Mutations in a minibinder against a HicB-like antitoxin

The target was the HicB-like antitoxin of toxin-antitoxin system domain-containing protein from Veillonellaceae, possibly a single domain of it.

Target sequence: MRYIYPAIFTYKRNQGVYVADFPDIAGCSANGKSMEEAMNSARLALCRMLLELEEKSEFFPPPSDSTLLRLKNRGCTICMVVADTAVTRLEREQRMKEASLWNQTKEKAGYSKKLSRVFEFKI

Starting binder: SVMAARRMWRVVKRIRRKVMKLLKKKDLEKAELYNNHFKNLKKVYNKWERKVKKGDPKIEKKSKKMLRDMGSFYRYSKRILKSLQ

Predicted complex (target, then binder):
């Protein structure tokens, strides 16, 4: 399913990067050396976070009003970001299939297996 | 609590108003995106309404009516989006 959320882009002069924060999604942020990179990273971060919420059947926070965000965040750029959790799910499933095949190839060749372990999220 | 219920009703009304405005403008892409949020909000509201069983009878009555109104609106908005694609 497709969702839209506002993101707040701030340029961090001391780090030379753009930082994207989603006010409606706790812990969802991204960065990039350019606005384009930050936007792409923000979309990917949002996609991952929303997919986790969808799979856990958790509440999707409603998007904030972008007009109010612009008023409260002068000096920042506010952009609307679209995420499609159906596409994100398919891409993740394809990567998991490729990783599984690669690990099976390594096991046959005598390499030690190391399954990926992501951080456990408890909410 | 009465304050928590009023906040929930305000959020529901805000998102519903946004969908309706976008449909009137024929901004179908944004209308669909916000209608997806409304669908998810309806699911959350249904779970919340089930927990608001005893307490204030006015809250229970209003909460059940709002849930019915959300269902009617979503059927309407989904039909309009289908017909304009």
């Amino acid at each position: 399913m497709r969702y839209i959320y506002p993101a707040i882009f701030t340029y961090k002069r001391n780090q030379g990067v753009y930082v994207a924060d989603f006010p409606d999604i706790a812990g969802c942020s991204a960065n990039g050396k350019s606005m384009e990179e930050a936007m792409n990273s923000a979309r990917l971060a949002l996609c991952r976070m929303l997919l986790e919420l969808e799979e856990k059947s958790e509440f999707f926070p409603p998007p904030s009003d972008s007009t109010l965000l612009r008023l409260k965040n002068r000096g920042c750029t506010i952009c609307m970001v679209v995420a499609d959790t159906a596409v994100t799910r398919l891409e993740r499933e394809q990567r998991m299939k490729e990783a599984s095949l690669w690990n099976q190839t390594k096991e046959k060749a005598g390499y030690s297996k190391k399954l990926s372990r992501v951080f456990e999220f408890k909410i | 609590s009465v304050m928590a219920a009023r906040r929930m009703w305000r959020v529901v009304k805000r998102i519903r108003r946004k969908v309706m405005k976008l449909l009137k403008k024929k901004d179908l892409e944004k209308a669909e995106l916000y209608n997806n949020h409304f669908k998810n909000l309806k699911k959350v509201y249904n779970k919340w309404e089930r927990k608001v069983k005893k307490g204030d009878p006015k809250i229970e009555k209003k909460s059940k009516k709002m849930l019915r109104d959300m269902g009617s609106f979503y059927r309407y908005s989904k039909r309009i989006l289908k017909s304009l694609q």

All structures and binding effects here came from computation, and none from measurement.

Mutant 1. The predicted effect of R14E on binding was about nil. Arg14, in binder helix 1, had hydrogen-bonded to the backbone of target Pro63, whereas glutamate only grazed target Pro62. Binder Met8 and Val11 picked up contact with target Phe59, among other small changes, so the hydrogen bond seemed dispensable or readily offset. The starting design remained the baseline.

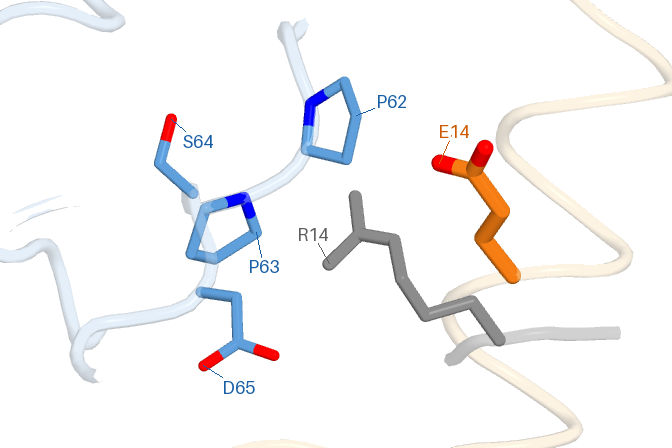
R14E near target Pro62 and Pro63, with the old side chain gray, the new one orange and target residues blue. The close-ups each come from a single predicted structure, whose polar contacts are dashed; the text counts only contacts that most of the models share.

Mutant 2. My guess from the modelling was that L33F weakened binding. Leu33, in binder helix 2, had nestled against target strand residues Arg2, Tyr3 and Ile4, along with Val82. The mutant could not be placed reliably, perhaps because a rigid ring was too bulky so close to the strand. Leu33 stayed.

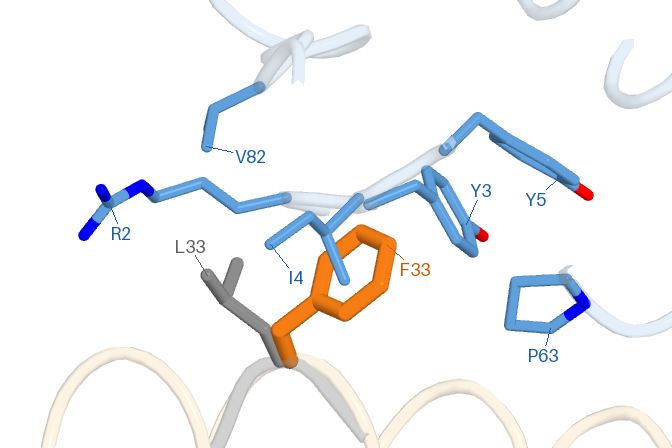
L33F laid onto the baseline pose, beside target Arg2, Tyr3, Ile4 and Val82.

Mutant 3. With Y34L+N40W, the binder was expected to bind less tightly. Its Tyr34 had touched target Ile4 and Pro63, while its Asn40 lay against target Phe60 and hydrogen-bonded to that residue's backbone. No dependable pose emerged. Either the lost ring at 34 or the replacement of a small amide by a large indole could have been responsible, and neither mutation was kept.

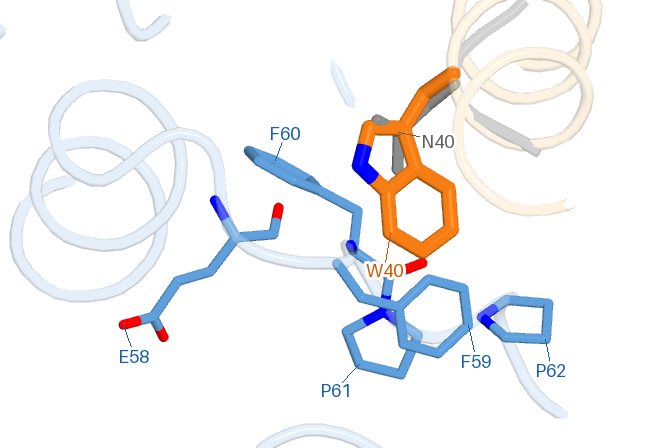
N40W laid onto the baseline pose, near target Phe59, Phe60 and Pro61.

Mutant 4. The binder bearing I15W+E29Q+Y34F was predicted to stick worse than the baseline. The mutations enlarged binder Ile15 beside target Pro62 and Pro63, removed the charge behind binder Glu29's salt bridge to target Arg2, and took the hydroxyl off binder Tyr34. The resulting pose was uncertain and the effects could not be separated. All were dropped.

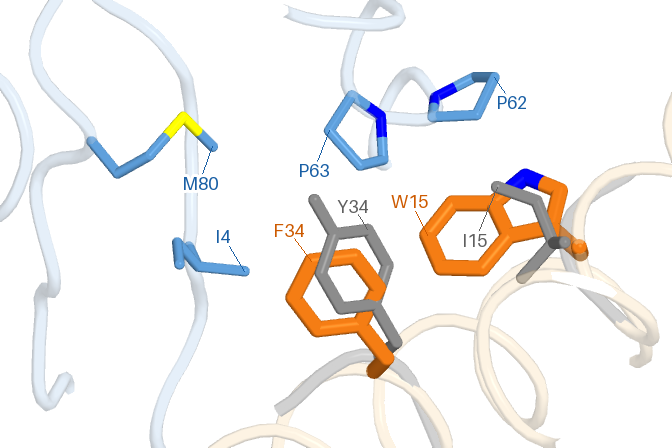
I15W and Y34F laid onto the baseline pose, near target Ile4, Pro62 and Pro63.

Mutant 5. K39Q+K47V had an unfavorable computed effect on binding. In binder helix 2, Lys39 had only brushed target Met1, and Lys47 had no lasting contact. These sparse contacts did not explain why the mutant lacked a trustworthy pose. Both lysines were retained.

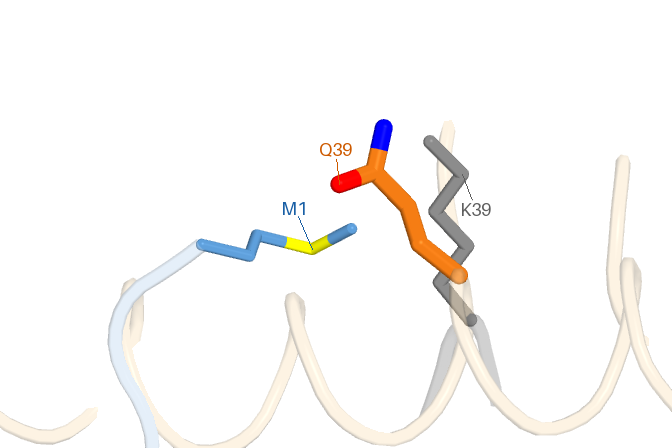
K39Q beside target Met1.

Mutant 6. I took the prediction for N36I+N40A to mean weaker binding. Binder Asn36 had rested on target Met1 and hydrogen-bonded to the backbone of target Arg2, and binder Asn40 had bonded to the backbone of target Phe60. Isoleucine and alanine side chains cannot form such bonds, a plausible reason that no clear pose was found. The baseline held.

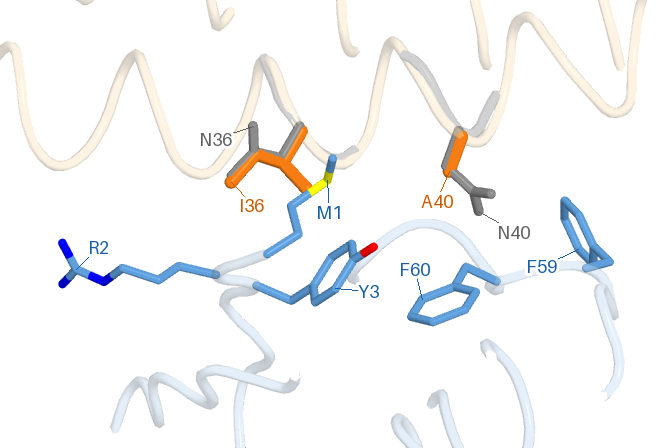
N36I and N40A laid onto the baseline pose, near target Met1, Arg2 and Phe60.

Mutant 7. With I15V+L33F+N36D, binding was expected to be looser. L33F had already been unfavorable alone and may have sufficed to leave the pose unresolved. In addition, valine offered less surface to target Pro62 and Pro63, and aspartate lacked the hydrogen-bond donor that binder Asn36 presented to the target strand. Nothing was carried forward.

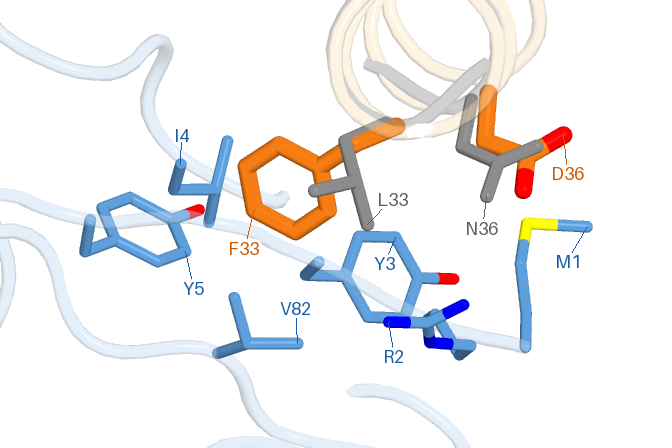
L33F and N36D laid onto the baseline pose, along target Met1 to Tyr5.

Mutant 8. The binder carrying N36Q+V44M was modelled as holding the target less well than the baseline, and its placement was unreliable. Glutamine kept the amide of binder Asn36 but added a carbon, possibly spoiling its fit to the backbone of target Arg2. Methionine lengthened binder Val44, which had touched target Phe59. The pair was set aside.

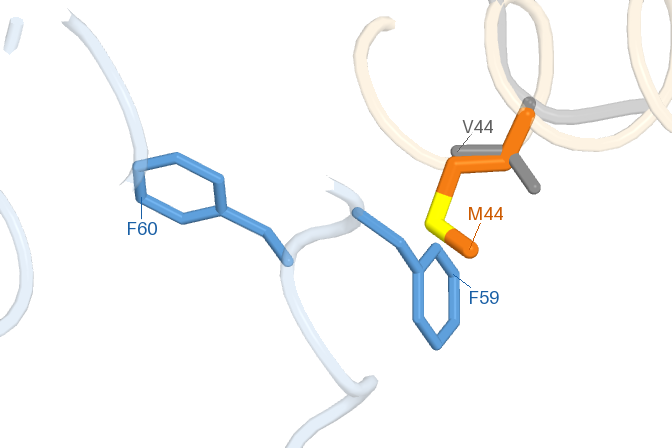
V44M laid onto the baseline pose, beside target Phe59 and Phe60.

Mutant 9. The predicted effect of I15W alone was unfavorable. Binder Ile15 had lain against target Pro62 and Pro63, and with tryptophan there was no convincing pose. Aromatic rings often stack well on proline, but this position may have lacked the room. The same mutation could have accounted for mutant 4, and Ile15 stayed.

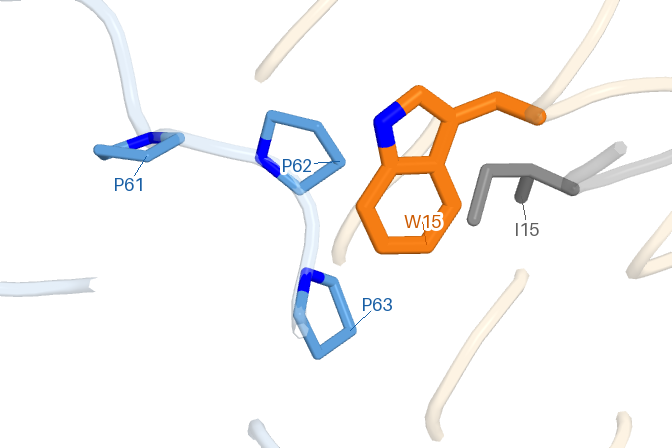
I15W beside target Pro61, Pro62 and Pro63.

Mutant 10. My reading of the model was that V44M alone strengthened binding. Like valine, binder Met44 leaned on target Phe59, so no new partner explained the gain. Its flexible side chain may have fitted the ring better in this pose. The result also pointed to N36Q as the liability in mutant 8. V44M became the baseline.

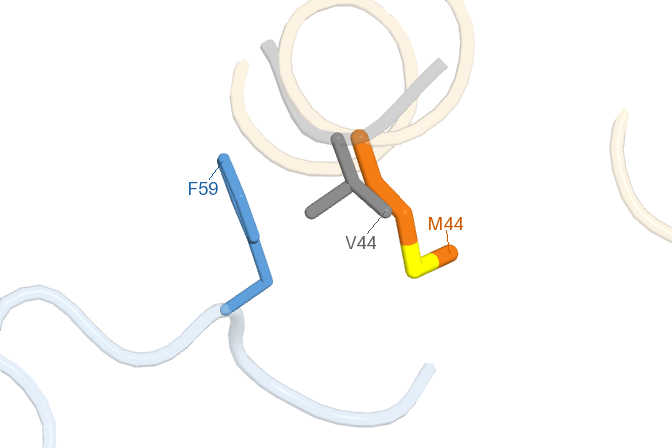
V44M beside target Phe59.

Mutant 11. With M8F+H37F+Y74L, the binder was expected to bind far less tightly, and no firm pose was obtained. Binder Met8 and Tyr74 had made no persistent target contact. Binder His37, however, had touched target Tyr3, Tyr5 and Pro63 and hydrogen-bonded to the backbone of Ile4. Its replacement was a natural suspect, though the other mutations could have disturbed the binder's fold. The baseline was unchanged.

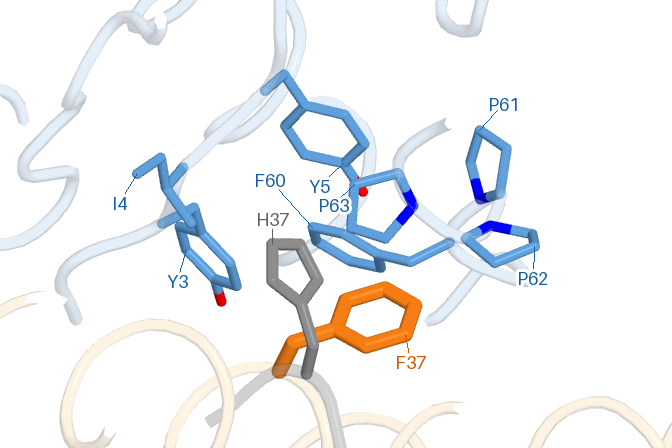
H37F among target Tyr3, Ile4, Tyr5 and Pro63.

Mutant 12. The binder bearing M44V+M70L was predicted to stick far better than the baseline. The pose shifted, and the restored binder Val44 lay along target Ser57, Glu58 and Phe59. Binder Asn40 and Lys47 hydrogen-bonded to the backbones of target Glu58 and Lys56, respectively, and Asp69 in binder helix 3 reached target Phe59. Helix 1 gave up several contacts with target Pro62 and Pro63.

This mutant differed from the starting design only by M70L, so the gain over the start belonged to that mutation. Neither methionine nor leucine at 70 touched the target steadily, which suggested an indirect effect, perhaps through helix packing. It became the baseline.

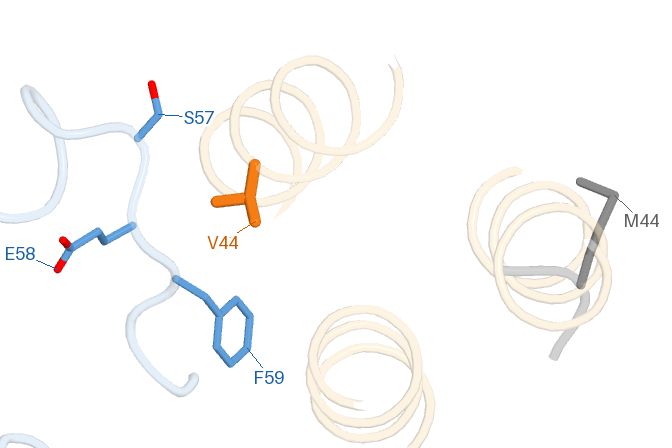
M44V beside target Ser57, Glu58 and Phe59, with the old binder laid onto the new pose.

Mutant 13. E29I+K65M had a strongly unfavorable computed effect. Binder Glu29 had formed a salt bridge with target Arg2, and binder Lys65 had just skimmed target Phe59. Neither hydrophobic replacement kept a stable contact. The missing charge pair was the likelier cause, although it was not tested alone. Both mutations were discarded.

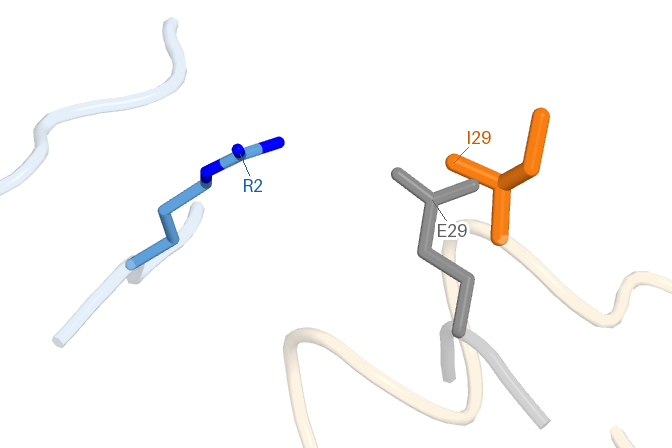
E29I near target Arg2.

Mutant 14. My guess from the prediction was that H37K+L41F weakened binding greatly. Binder His37 had sat among target Tyr3, Tyr5, Phe60 and Pro63, and binder Leu41 against target Phe59. The mutant had no well-defined pose. A charge in that largely nonpolar patch, or crowding at 41, might have been the reason. The baseline stood.

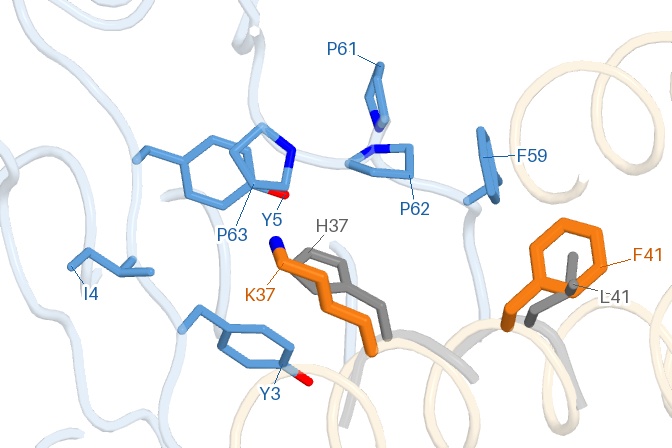
H37K and L41F laid onto the baseline pose, near target Tyr3, Tyr5, Phe59 and Pro63.

Mutant 15. With L41Y+D69V, much looser binding was expected. Binder Tyr41 kept leucine's contact with target Phe59 and added packing and a backbone hydrogen bond at target Phe60. However, binder positions 69 and 72 both lost touch with Phe59, and binder Lys47 traded the backbone of target Lys56 for Ser57. The gains at 41 apparently did not offset the loosening of helix 3, and the pair was dropped.

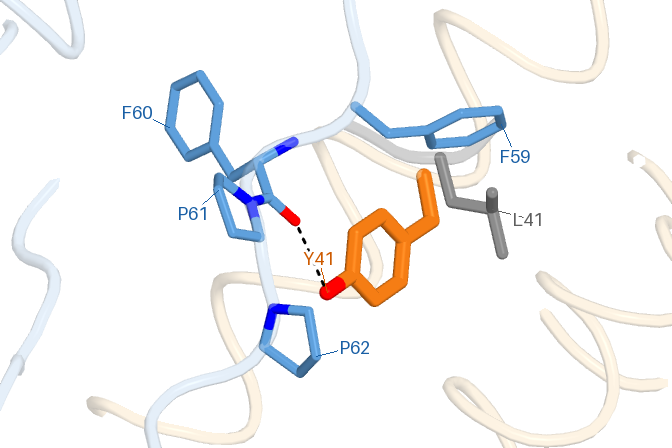
L41Y beside target Phe59, Phe60, Pro61 and Pro62.

Mutant 16. The binder bearing L33N+H37L+Y76W was predicted to grip the target better than the baseline. Binder Asn33 touched less of the target strand than leucine had, but hydrogen-bonded to the backbone of Ile4. Binder Leu37 kept histidine's contacts with target Tyr3 and Phe60 while releasing Tyr5 and Pro63. Trp76, in binder helix 3, covered target Pro62 and Pro63 as tyrosine had, with a broader ring.

Elsewhere, binder Glu29 met target Ile4, binder Val44 left target Phe59, and binder Arg79 let go of target Pro63 and Asp65. Each mutation looked chemically suited to its surroundings, but none could be credited alone. All three entered the baseline.

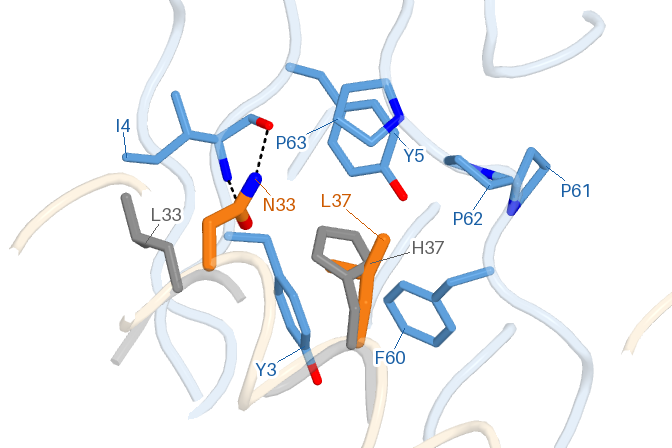
H37L and L33N near target Tyr3, Ile4, Tyr5 and Phe60.

Mutant 17. The modelled effect of N36Q+K65I+W76Y was heavily unfavorable. Binder Asn36 had engaged target Met1, Tyr3 and the Arg2 backbone, Lys65 had grazed target Phe59, and Trp76 had covered the target prolines. The pose moved, none of the replacements held a contact, and binder Glu32 lost its salt bridge to target Arg2. Mutant 8 made N36Q the leading suspect. The baseline was kept.

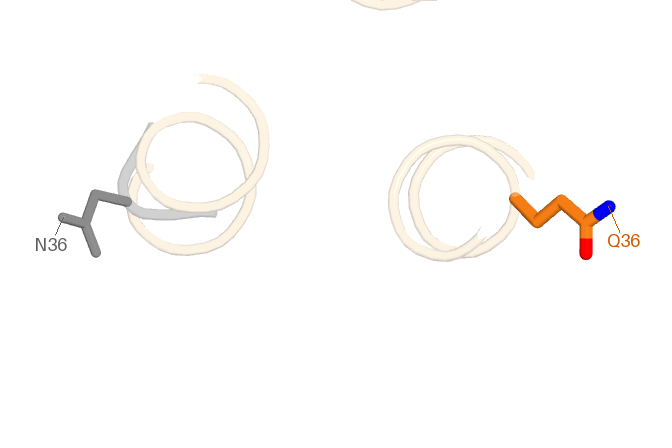
N36Q with the old binder laid onto the new pose, where no target residue was near enough to draw.

Mutant 18. I read the prediction for L37K+R79K as far weaker binding. Binder Leu37 had bridged target Tyr3 and Phe60. Lysine left Tyr3, ran along target Phe59 to Pro62 and hydrogen-bonded to the Phe60 backbone, while binder Val44 regained Phe59. Position 79 had no regular contact before or after. The added contacts did not explain the result, but partly burying a charge may have been costly, as suspected in mutant 14. Neither mutation was kept.

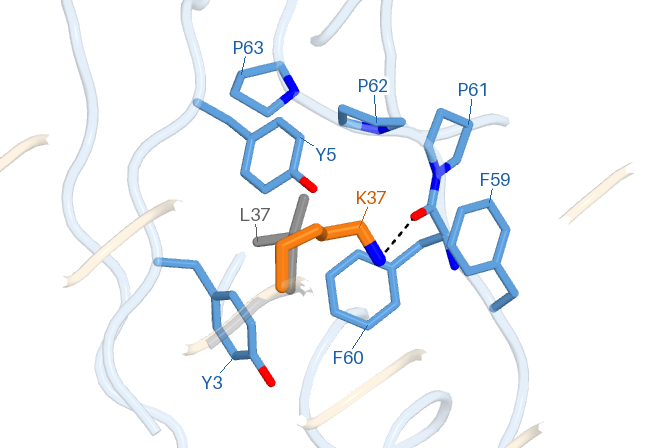
L37K among target Tyr3, Phe59, Phe60, Pro61 and Pro62.

The best design was mutant 16, which differed from the start by L33N+H37L+M70L+Y76W. It was predicted to bind far better than the starting binder, with a confidently modelled interface.

Final binder: SVMAARRMWRVVKRIRRKVMKLLKKKDLEKAENYNNLFKNLKKVYNKWERKVKKGDPKIEKKSKKMLRDLGSFYRWSKRILKSLQ

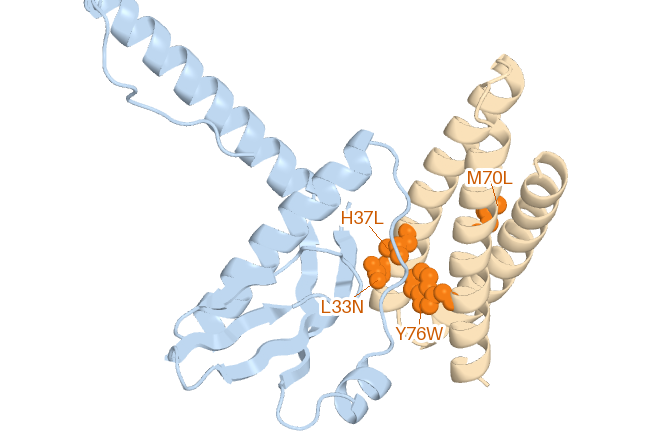
The final complex, with the target pale blue, the binder pale orange and side chains that differ from the start as orange spheres.

The predictions favored a binder that spanned the target's N-terminal strand and its Phe59 to Pro63 loop, mainly with helix 2. Along the strand, they favored short amides at binder positions 33 and 36 for backbone hydrogen bonds, with an acidic residue, finally Glu32, paired to target Arg2. Binder Asn40 bonded to target Tyr3 and Lys47 to the backbone of target Lys56. On the nonpolar surface, they favored binder Leu37 against target Tyr3 and Phe60, Leu41 with Asp69 and Ser72 around target Phe59, and a broad ring at 76 over the target prolines. Valine or methionine served at 44, and leucine at 70 helped without touching the target.

The predictions argued against tryptophan at binder position 15, phenylalanine at 33 and glutamine at 36. On evidence from combined mutations only, they also disfavored lysine at 37, aromatic rings at 41 and removing the acid paired with target Arg2.